Side-chain swaps in a minibinder against an RNA polymerase sigma factor

The target is an RNA polymerase sigma factor from Ignavibacteria, or possibly one domain of it. Its site is largely helical, with hydrophobic side chains set among lysines, arginines and glutamates.

Target sequence: MLKQIKYKSLIKQLKNKIFSYALFMVNNRMDAEDITQEVFIKLWNNFENINLKKAKSWLLSSTHNLSIDYIRKRKNIMSDTMKINENKTSKDPNIMVDPEISYKRNLLKERINNSIKKLPDNLKSVFVLYEIEGFKYKEISKALDVPINSVKVYLLRARKKLQEDLREFRYEN

The starting binder, 72 residues long: MTELERYLQEIIEHGDPDAYLRFGVRFQKNPDANSEYIIERLKEALEKTDDPEKRQMLRELLNFVEGMAASQ

The two are predicted to dock like this:
Amino acid sequence: MLKQIKYKSLIKQLKNKIFSYALFMVNNRMDAEDITQEVFIKLWNNFENINLKKAKSWLLSSTHNLSIDYIRKRKNIMSDTMKINENKTSKDPNIMVDPEISYKRNLLKERINNSIKKLPDNLKSVFVLYEIEGFKYKEISKALDVPINSVKVYLLRARKKLQEDLREFRYEN
Amino acid sequence: MTELERYLQEIIEHGDPDAYLRFGVRFQKNPDANSEYIIERLKEALEKTDDPEKRQMLRELLNFVEGMAASQ
């Protein structure tokens, strides 16, 4: 009873944040869903008793590490694909922006999210955890295994890169 | 004054690019509540702002907030 109540509380509090973080890191909805499911299953199986603070820290660290593993797996797949399709176009084929669709699309929202996804992994991790998901500096420092001062520096660098990309967006508009 | 309202004020008064970024990030995460008030403030600021770069920022924010409100 007590473990199940605490586990359901963690799901309610953290599942969406864990999924959102994983999705920004791996940029693939199915992989982010798999990561989210895996870390919660591992929490249940590996802890006889749940301490909510310790479990929160473990979930965050585990999600980060698993996301890095998925990123590496995807890079290997893309490298093999690029060897097969060397003259791959710089643009994805696909979804053409229709002027009428543009009225329904929120271009700034898309630009912000795409710019975050293009950040180097160390900057992206800190920015998403702090600015989007609202974790505290100490929590991020522990989860990523980096000093608090590095968390602050990475956050500043991430903001600068995103500010510049959004400035370029204004001139493209 | 909420954090979001503080960012909005910095954008309107100074065209602050950090406030612009952080407003966009925070608003899309929690878009409810104050959308109508924010839209009114952005429209008022556009009427009073002559600087072309700040006008572009305000116009983009207005479209952004209106788009988020319409898609709820």

All structures and outcomes here are computed, with each design judged at its predicted interface, and none is measured. Each design alters the current lead, the best binder so far. Residues numbered above 100 belong to the target, and the others discussed belong to the binder, which meets the site with its second and fourth helices.

Next to the starting binder, the p.Gly24Ser and p.Glu53Arg design is predicted to bind worse. In helix 2, Ser24 settles against target Ile112, which glycine only grazes, but binder Tyr20 loses Leu108. In helix 4, Arg53 gives up glutamate's faint contacts with Arg167, Arg170 and Tyr171, perhaps through charge repulsion.

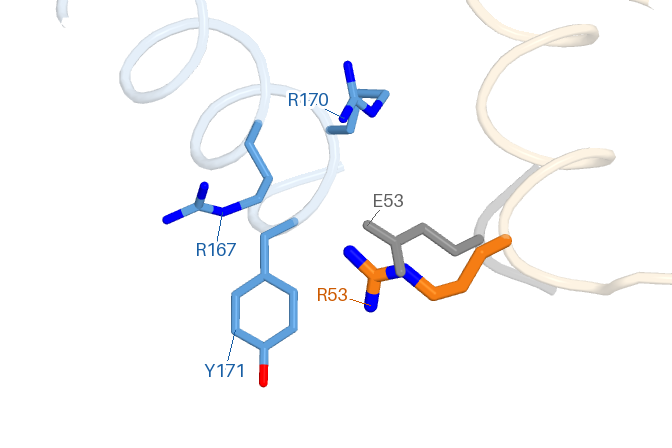
The p.Glu53Arg swap near Arg167, Arg170 and Tyr171, with the old side chain gray, the new orange and target residues blue. In every panel, a dashed line is a polar contact in that particular model; the text follows the consensus of the predictions, so the two can differ.

With p.Tyr20Arg and p.Gly24Ala, the modelled grip is far looser than before. Tyr20 lies against target Leu108 and Leu166, whereas arginine loses both and brings a positive charge close to Arg170. Ala24 only brushes Leu108 and Ile112, probably offering little compensation.

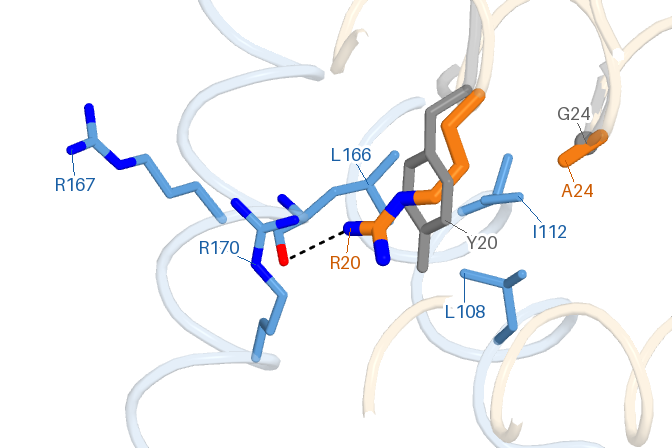
The p.Tyr20Arg and p.Gly24Ala swaps near target Leu108, Ile112, Leu166 and Arg170.

The binder bearing p.Glu53Met and p.Glu60Tyr is predicted to fall far short of the current lead. Glu60, in helix 4, rests on target Phe169 and Arg170. A tyrosine ring may be too bulky there, but the design cannot be placed reliably, so its contacts are unknown.

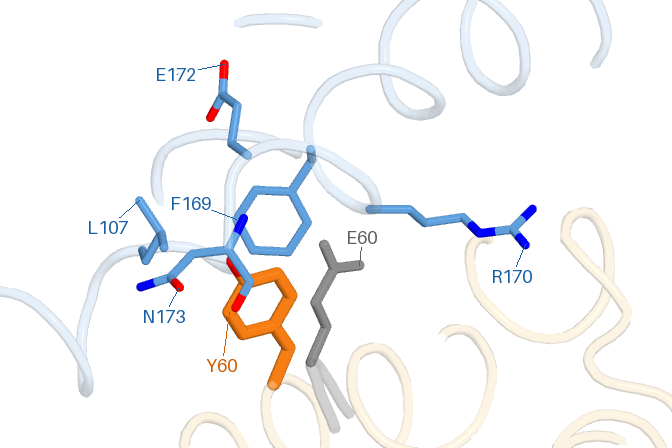
The p.Glu60Tyr swap near target Phe169 and Arg170.

Next to the current lead, the p.Glu60Trp and p.Gly67Gln design is expected to bind much worse. Tryptophan puts a still larger ring at position 60, and glutamine replaces a helix 4 glycine that skims target Asn106. No dependable pose emerges, leaving crowding as only a guess.

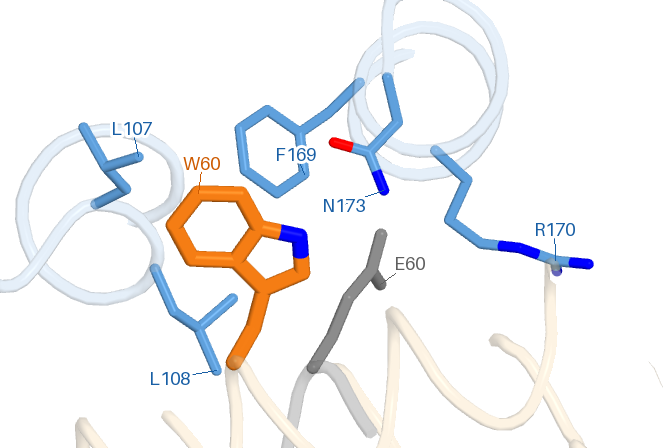
The p.Glu60Trp swap near target Leu108, Phe169 and Arg170.

The computed grip of the p.Asp18Glu and p.Met68Asp design is far looser. In the current lead, Asp18 hydrogen-bonds to target Gln163 and Met68 lies along Lys109. Lengthening the first could disturb its bond, and shortening the second removes nonpolar surface, though the new complex is too uncertain to confirm either explanation.

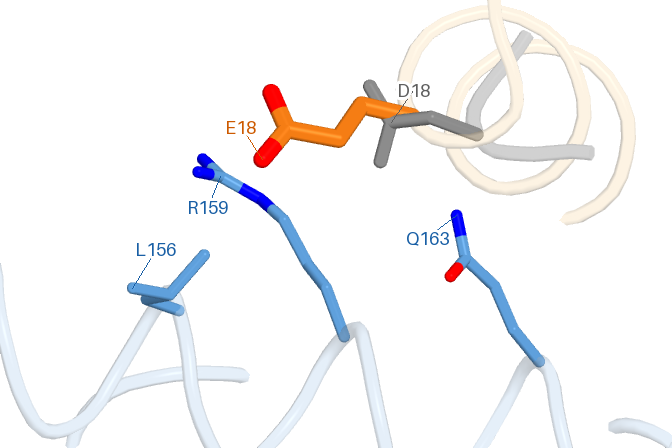
The p.Asp18Glu swap near target Arg159 and Gln163.

The binder bearing p.Leu21Asp and p.Met57Tyr greatly underperforms the current lead in prediction. Leu21 nestles among target Arg159, Leu162, Gln163 and Leu166, while Met57 leans on Arg170. The design finds no convincing placement, plausibly because burying a charged aspartate beside leucines is costly.

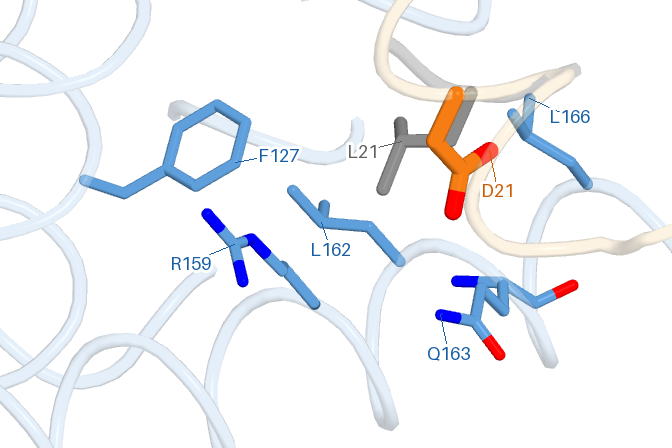
The p.Leu21Asp swap, laid onto the earlier pose, near target Arg159, Leu162 and Leu166.

Compared with the current lead, the p.Lys29Asn and p.Phe64Gln design is predicted to bind worse. Asn29 still touches target Ile132 but lacks the charge for lysine's salt bridge to Glu133. Gln64 keeps Leu108 while losing Lys109 and a backbone hydrogen bond with Asn106. Gains elsewhere, including a salt bridge from Glu60 to target Arg111, apparently fail to compensate.

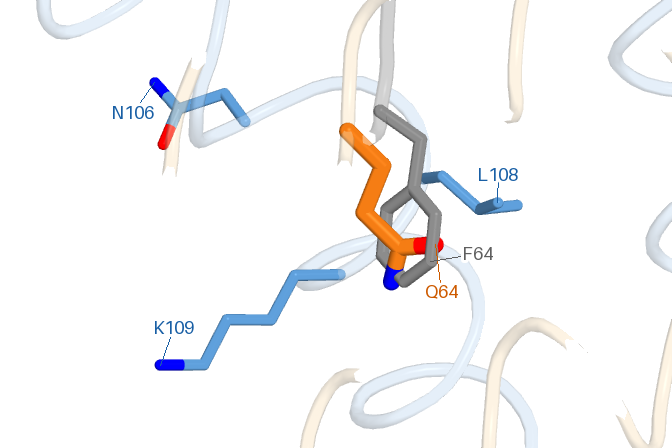
The p.Phe64Gln swap near target Asn106, Leu108 and Lys109.

With p.Glu60Leu and p.Phe64His, the expected grip is much looser. Both swaps alter helix 4, one where it meets target Phe169 and Arg170, the other at Leu108 and Lys109. Without a trustworthy pose, contacts cannot explain the drop. The starting binder remains the current lead.

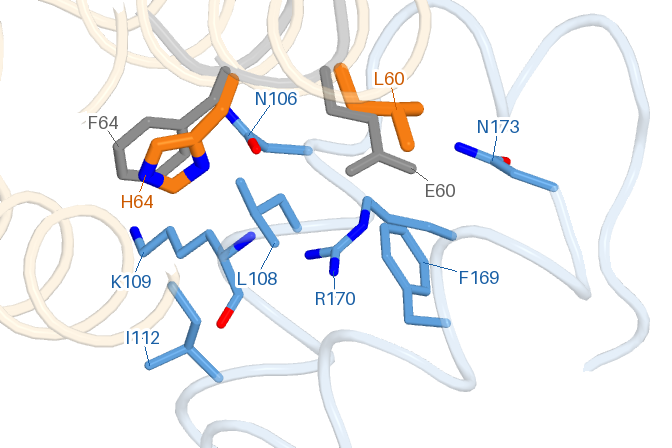
The p.Glu60Leu and p.Phe64His swaps, laid onto the earlier pose, near target Leu108, Lys109, Phe169 and Arg170.

The binder bearing p.Phe64His and p.Gly67Gln is predicted to outperform the current lead. His64 loses the backbone hydrogen bond with target Asn106 but keeps a flat ring against Leu108 and Lys109, and Gln67 reaches Leu107, where glycine has no side chain to offer. Elsewhere, Val25 gains Ile112, Gln28 gains Lys109, and Glu60 trades Phe169 for a salt bridge to Arg111, while Leu21 loses Leu166. The added packing may explain the gain, though neither swap is tested alone. Both are carried forward.

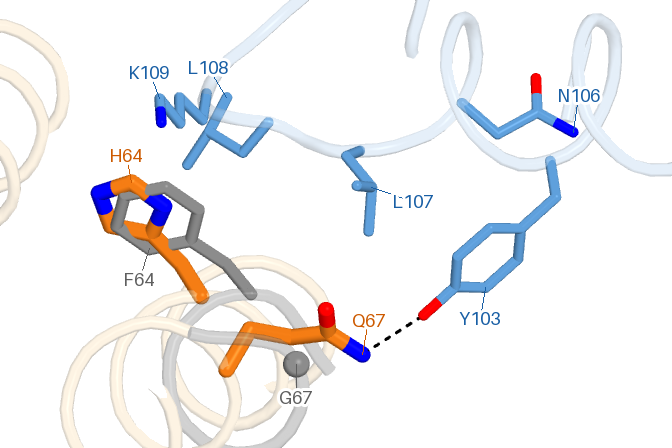
The p.Phe64His and p.Gly67Gln swaps near target Asn106, Leu107, Leu108 and Lys109.

Next to this new lead, the p.Arg22Leu and p.Gln56Arg design is modelled to bind far worse. Leu22 touches target Glu131 and Arg159, relieving a like-charge pairing with Arg159 but sacrificing the salt bridge to Glu131. Arg56 rests on Arg170, as glutamine does. The missing bridge is a likely cause, although the added charge at position 56 may contribute.

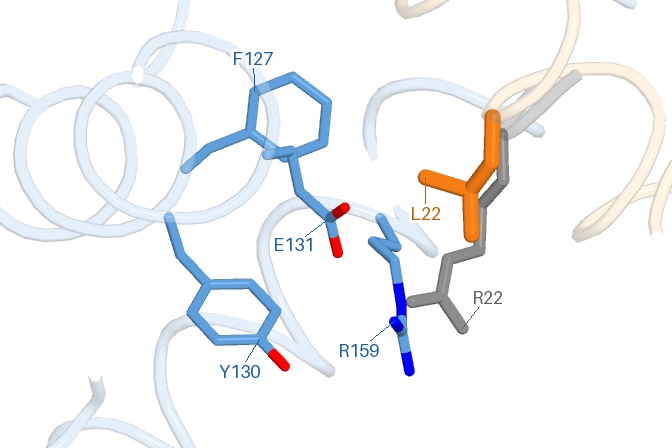
The p.Arg22Leu swap near target Glu131 and Arg159.

The predicted grip of the p.Tyr20Phe and p.Glu60Leu design is tighter than before. Tyr20 by now rests only on target Leu108, whereas phenylalanine, lacking the hydroxyl, also reaches Leu166 and Arg170. Leu60 gives up the Arg111 salt bridge, keeps Arg170 and picks up Phe169. Binder Leu21 regains Leu166, and Gln56 hydrogen-bonds to the backbone of Arg170 and Asn173, although Val25 loses Ile112 and Glu53 loses a bond to Tyr171.

Nonpolar side chains seem to suit this patch, where even arginine offers a hydrocarbon stem. Both swaps join the current lead. It now holds Leu60 and His64, the pair that fares so poorly in the starting binder, which suggests that their effect depends on the residues around them.

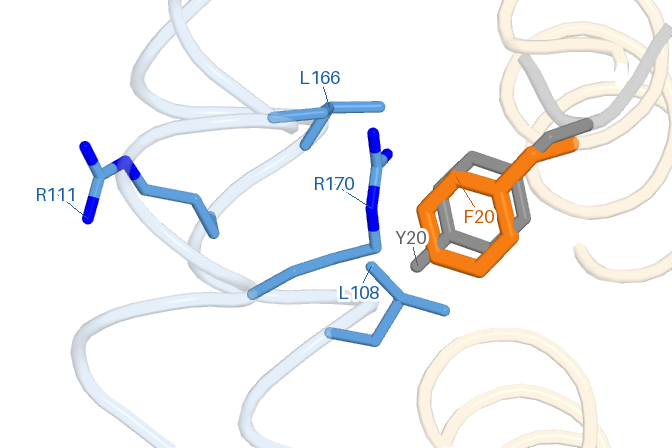
The p.Tyr20Phe swap near target Leu108, Leu166 and Arg170.

The binder bearing p.Asp18Arg and p.Phe20Leu is computed to trail the current lead by a wide margin. Asp18 now forms a salt bridge with target Arg159 alongside its bond to Gln163, so arginine would probably be repelled. Leucine may also fill less of the ring's space. The new arrangement remains unresolved.

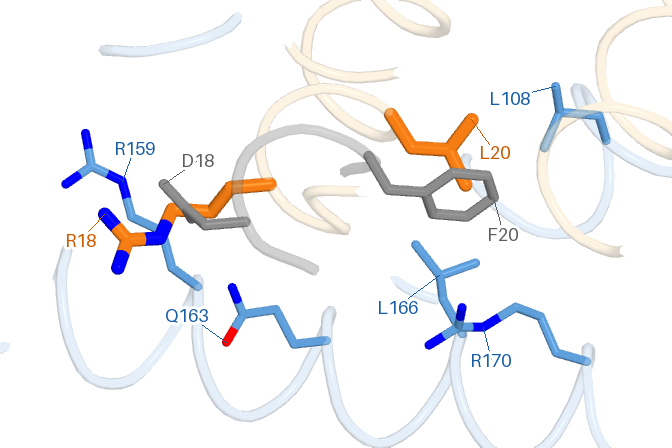
The p.Asp18Arg and p.Phe20Leu swaps near target Leu108, Arg159, Gln163 and Leu166.

Against the current lead, the p.Val25Asp and p.Leu61Thr design is predicted to bind much worse. The binder adopts a different pose, with position 25 leaving target Phe127 to touch Leu156, form a salt bridge with Arg159 and hydrogen-bond to Gln163. Thr61 loses leucine's light contact with Leu108. Attractive new polar contacts evidently need not make up for a disrupted fit.

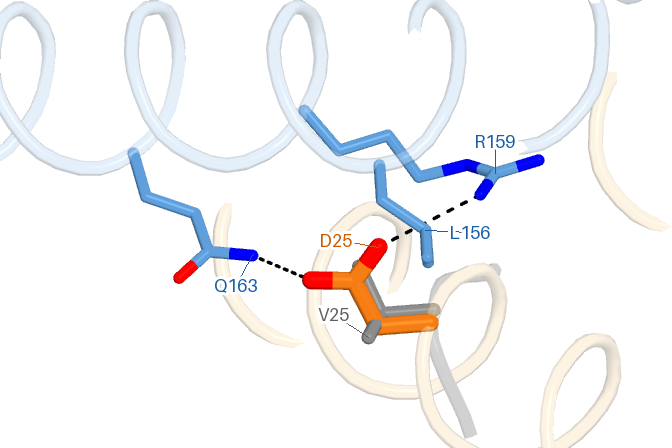
The p.Val25Asp swap near target Leu156, Arg159 and Gln163, with the old binder laid onto the new pose.

With p.Leu21Asp and p.Val25Ile, the modelled grip is far looser. Isoleucine adds just one carbon beside target Phe127, whereas aspartate again brings charge toward Leu162 and Leu166. Neither design containing Asp21 has a credible pose, making it the likelier cause.

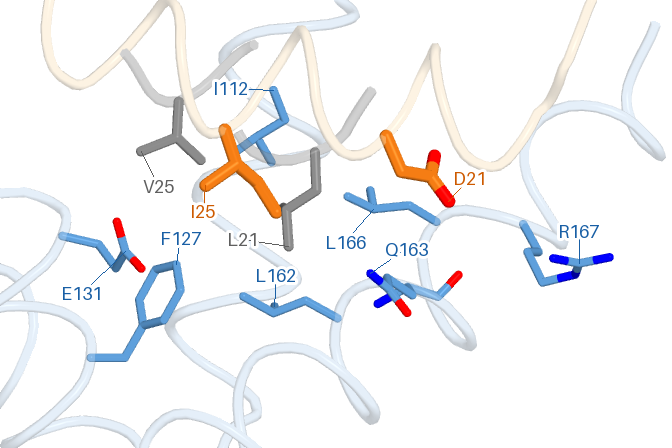
The p.Leu21Asp and p.Val25Ile swaps near target Phe127, Leu162 and Leu166.

The binder bearing p.Pro17Leu and p.Arg22Ala is expected to perform far below the current lead. Pro17 hardly meets target Gln163 and Arg170, though its rigidity may shape helix 2. Alanine cannot reproduce Arg22's bridge to Glu131. The placement is uncertain, but this is another large loss that accompanies removal of that arginine.

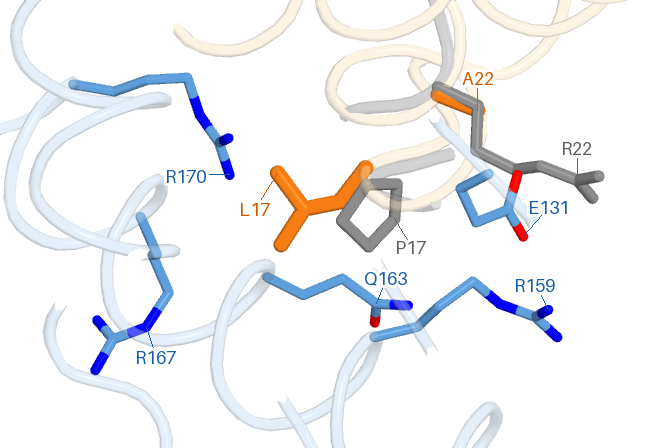
The p.Pro17Leu and p.Arg22Ala swaps, laid onto the earlier pose, near target Glu131, Gln163 and Arg170.

Next to the current lead, the p.Val25Phe and p.Lys29Thr design has far worse predicted binding. Phenylalanine may crowd target Phe127, and threonine lacks the reach and charge to pair with Glu133. No reliable complex is available to separate these possibilities.

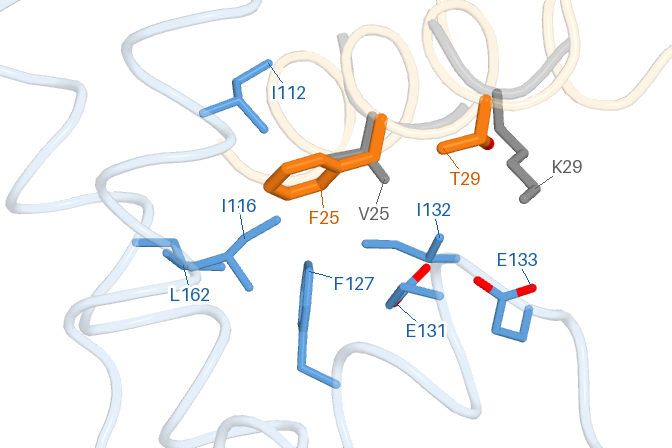
The p.Val25Phe and p.Lys29Thr swaps near target Phe127, Ile132 and Glu133.

The computed grip of the p.Gln28Glu and p.Lys29Leu design is looser than before. Glu28 preserves glutamine's contact with target Lys109 and its hydrogen bond to Asn113. Leu29 keeps Ile132 but forfeits the Glu133 salt bridge, and binder Val25 slips off Phe127. As with asparagine at position 29, packing without the charge seems insufficient.

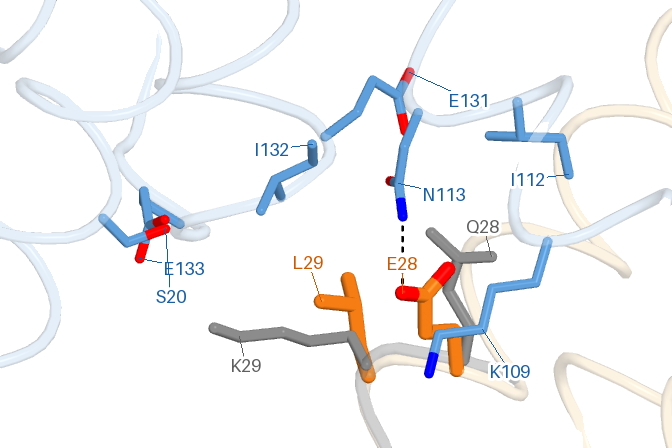
The p.Gln28Glu and p.Lys29Leu swaps near target Lys109, Asn113, Ile132 and Glu133.

The best design overall carries p.Tyr20Phe, p.Glu60Leu, p.Phe64His and p.Gly67Gln. It is predicted to bind better than the starting binder, and its interface is modelled with confidence.

Final sequence: MTELERYLQEIIEHGDPDAFLRFGVRFQKNPDANSEYIIERLKEALEKTDDPEKRQMLRLLLNHVEQMAASQ

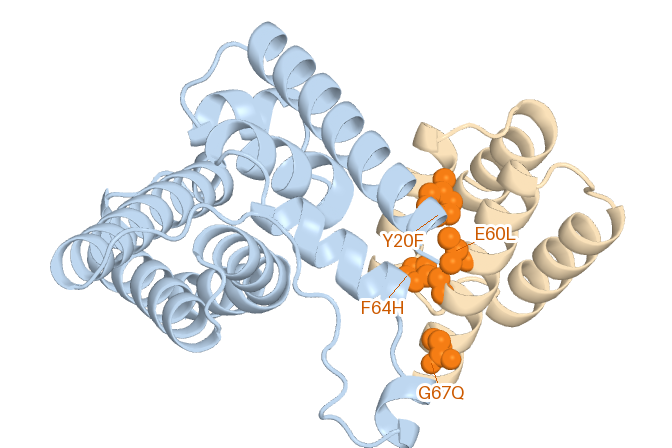
The final complex, with the target pale blue, the binder pale orange and side chains that differ from the start as orange spheres.

For this target, the predictions favor a hydrophobic center bordered by matched charges, although paired swaps make each position's role an inference. On binder helix 2, that means Phe20 and Leu21 against the target's leucines and a compact nonpolar Val25 against Phe127. Around them, acidic Asp18 pairs with Arg159, basic Arg22 and the unvaried Arg26 with Glu131, and Lys29 with Glu133.

On helix 4, they favor a combination of Leu60 against target Phe169 and Arg170, a histidine ring at 64 against Leu108 and Lys109, and Gln67, which ends up beside Asn106. They disfavor designs with aspartate at 21 or 25, arginine at 18 or 20, large rings at 25 or 60, or no positive charge at 22 or 29.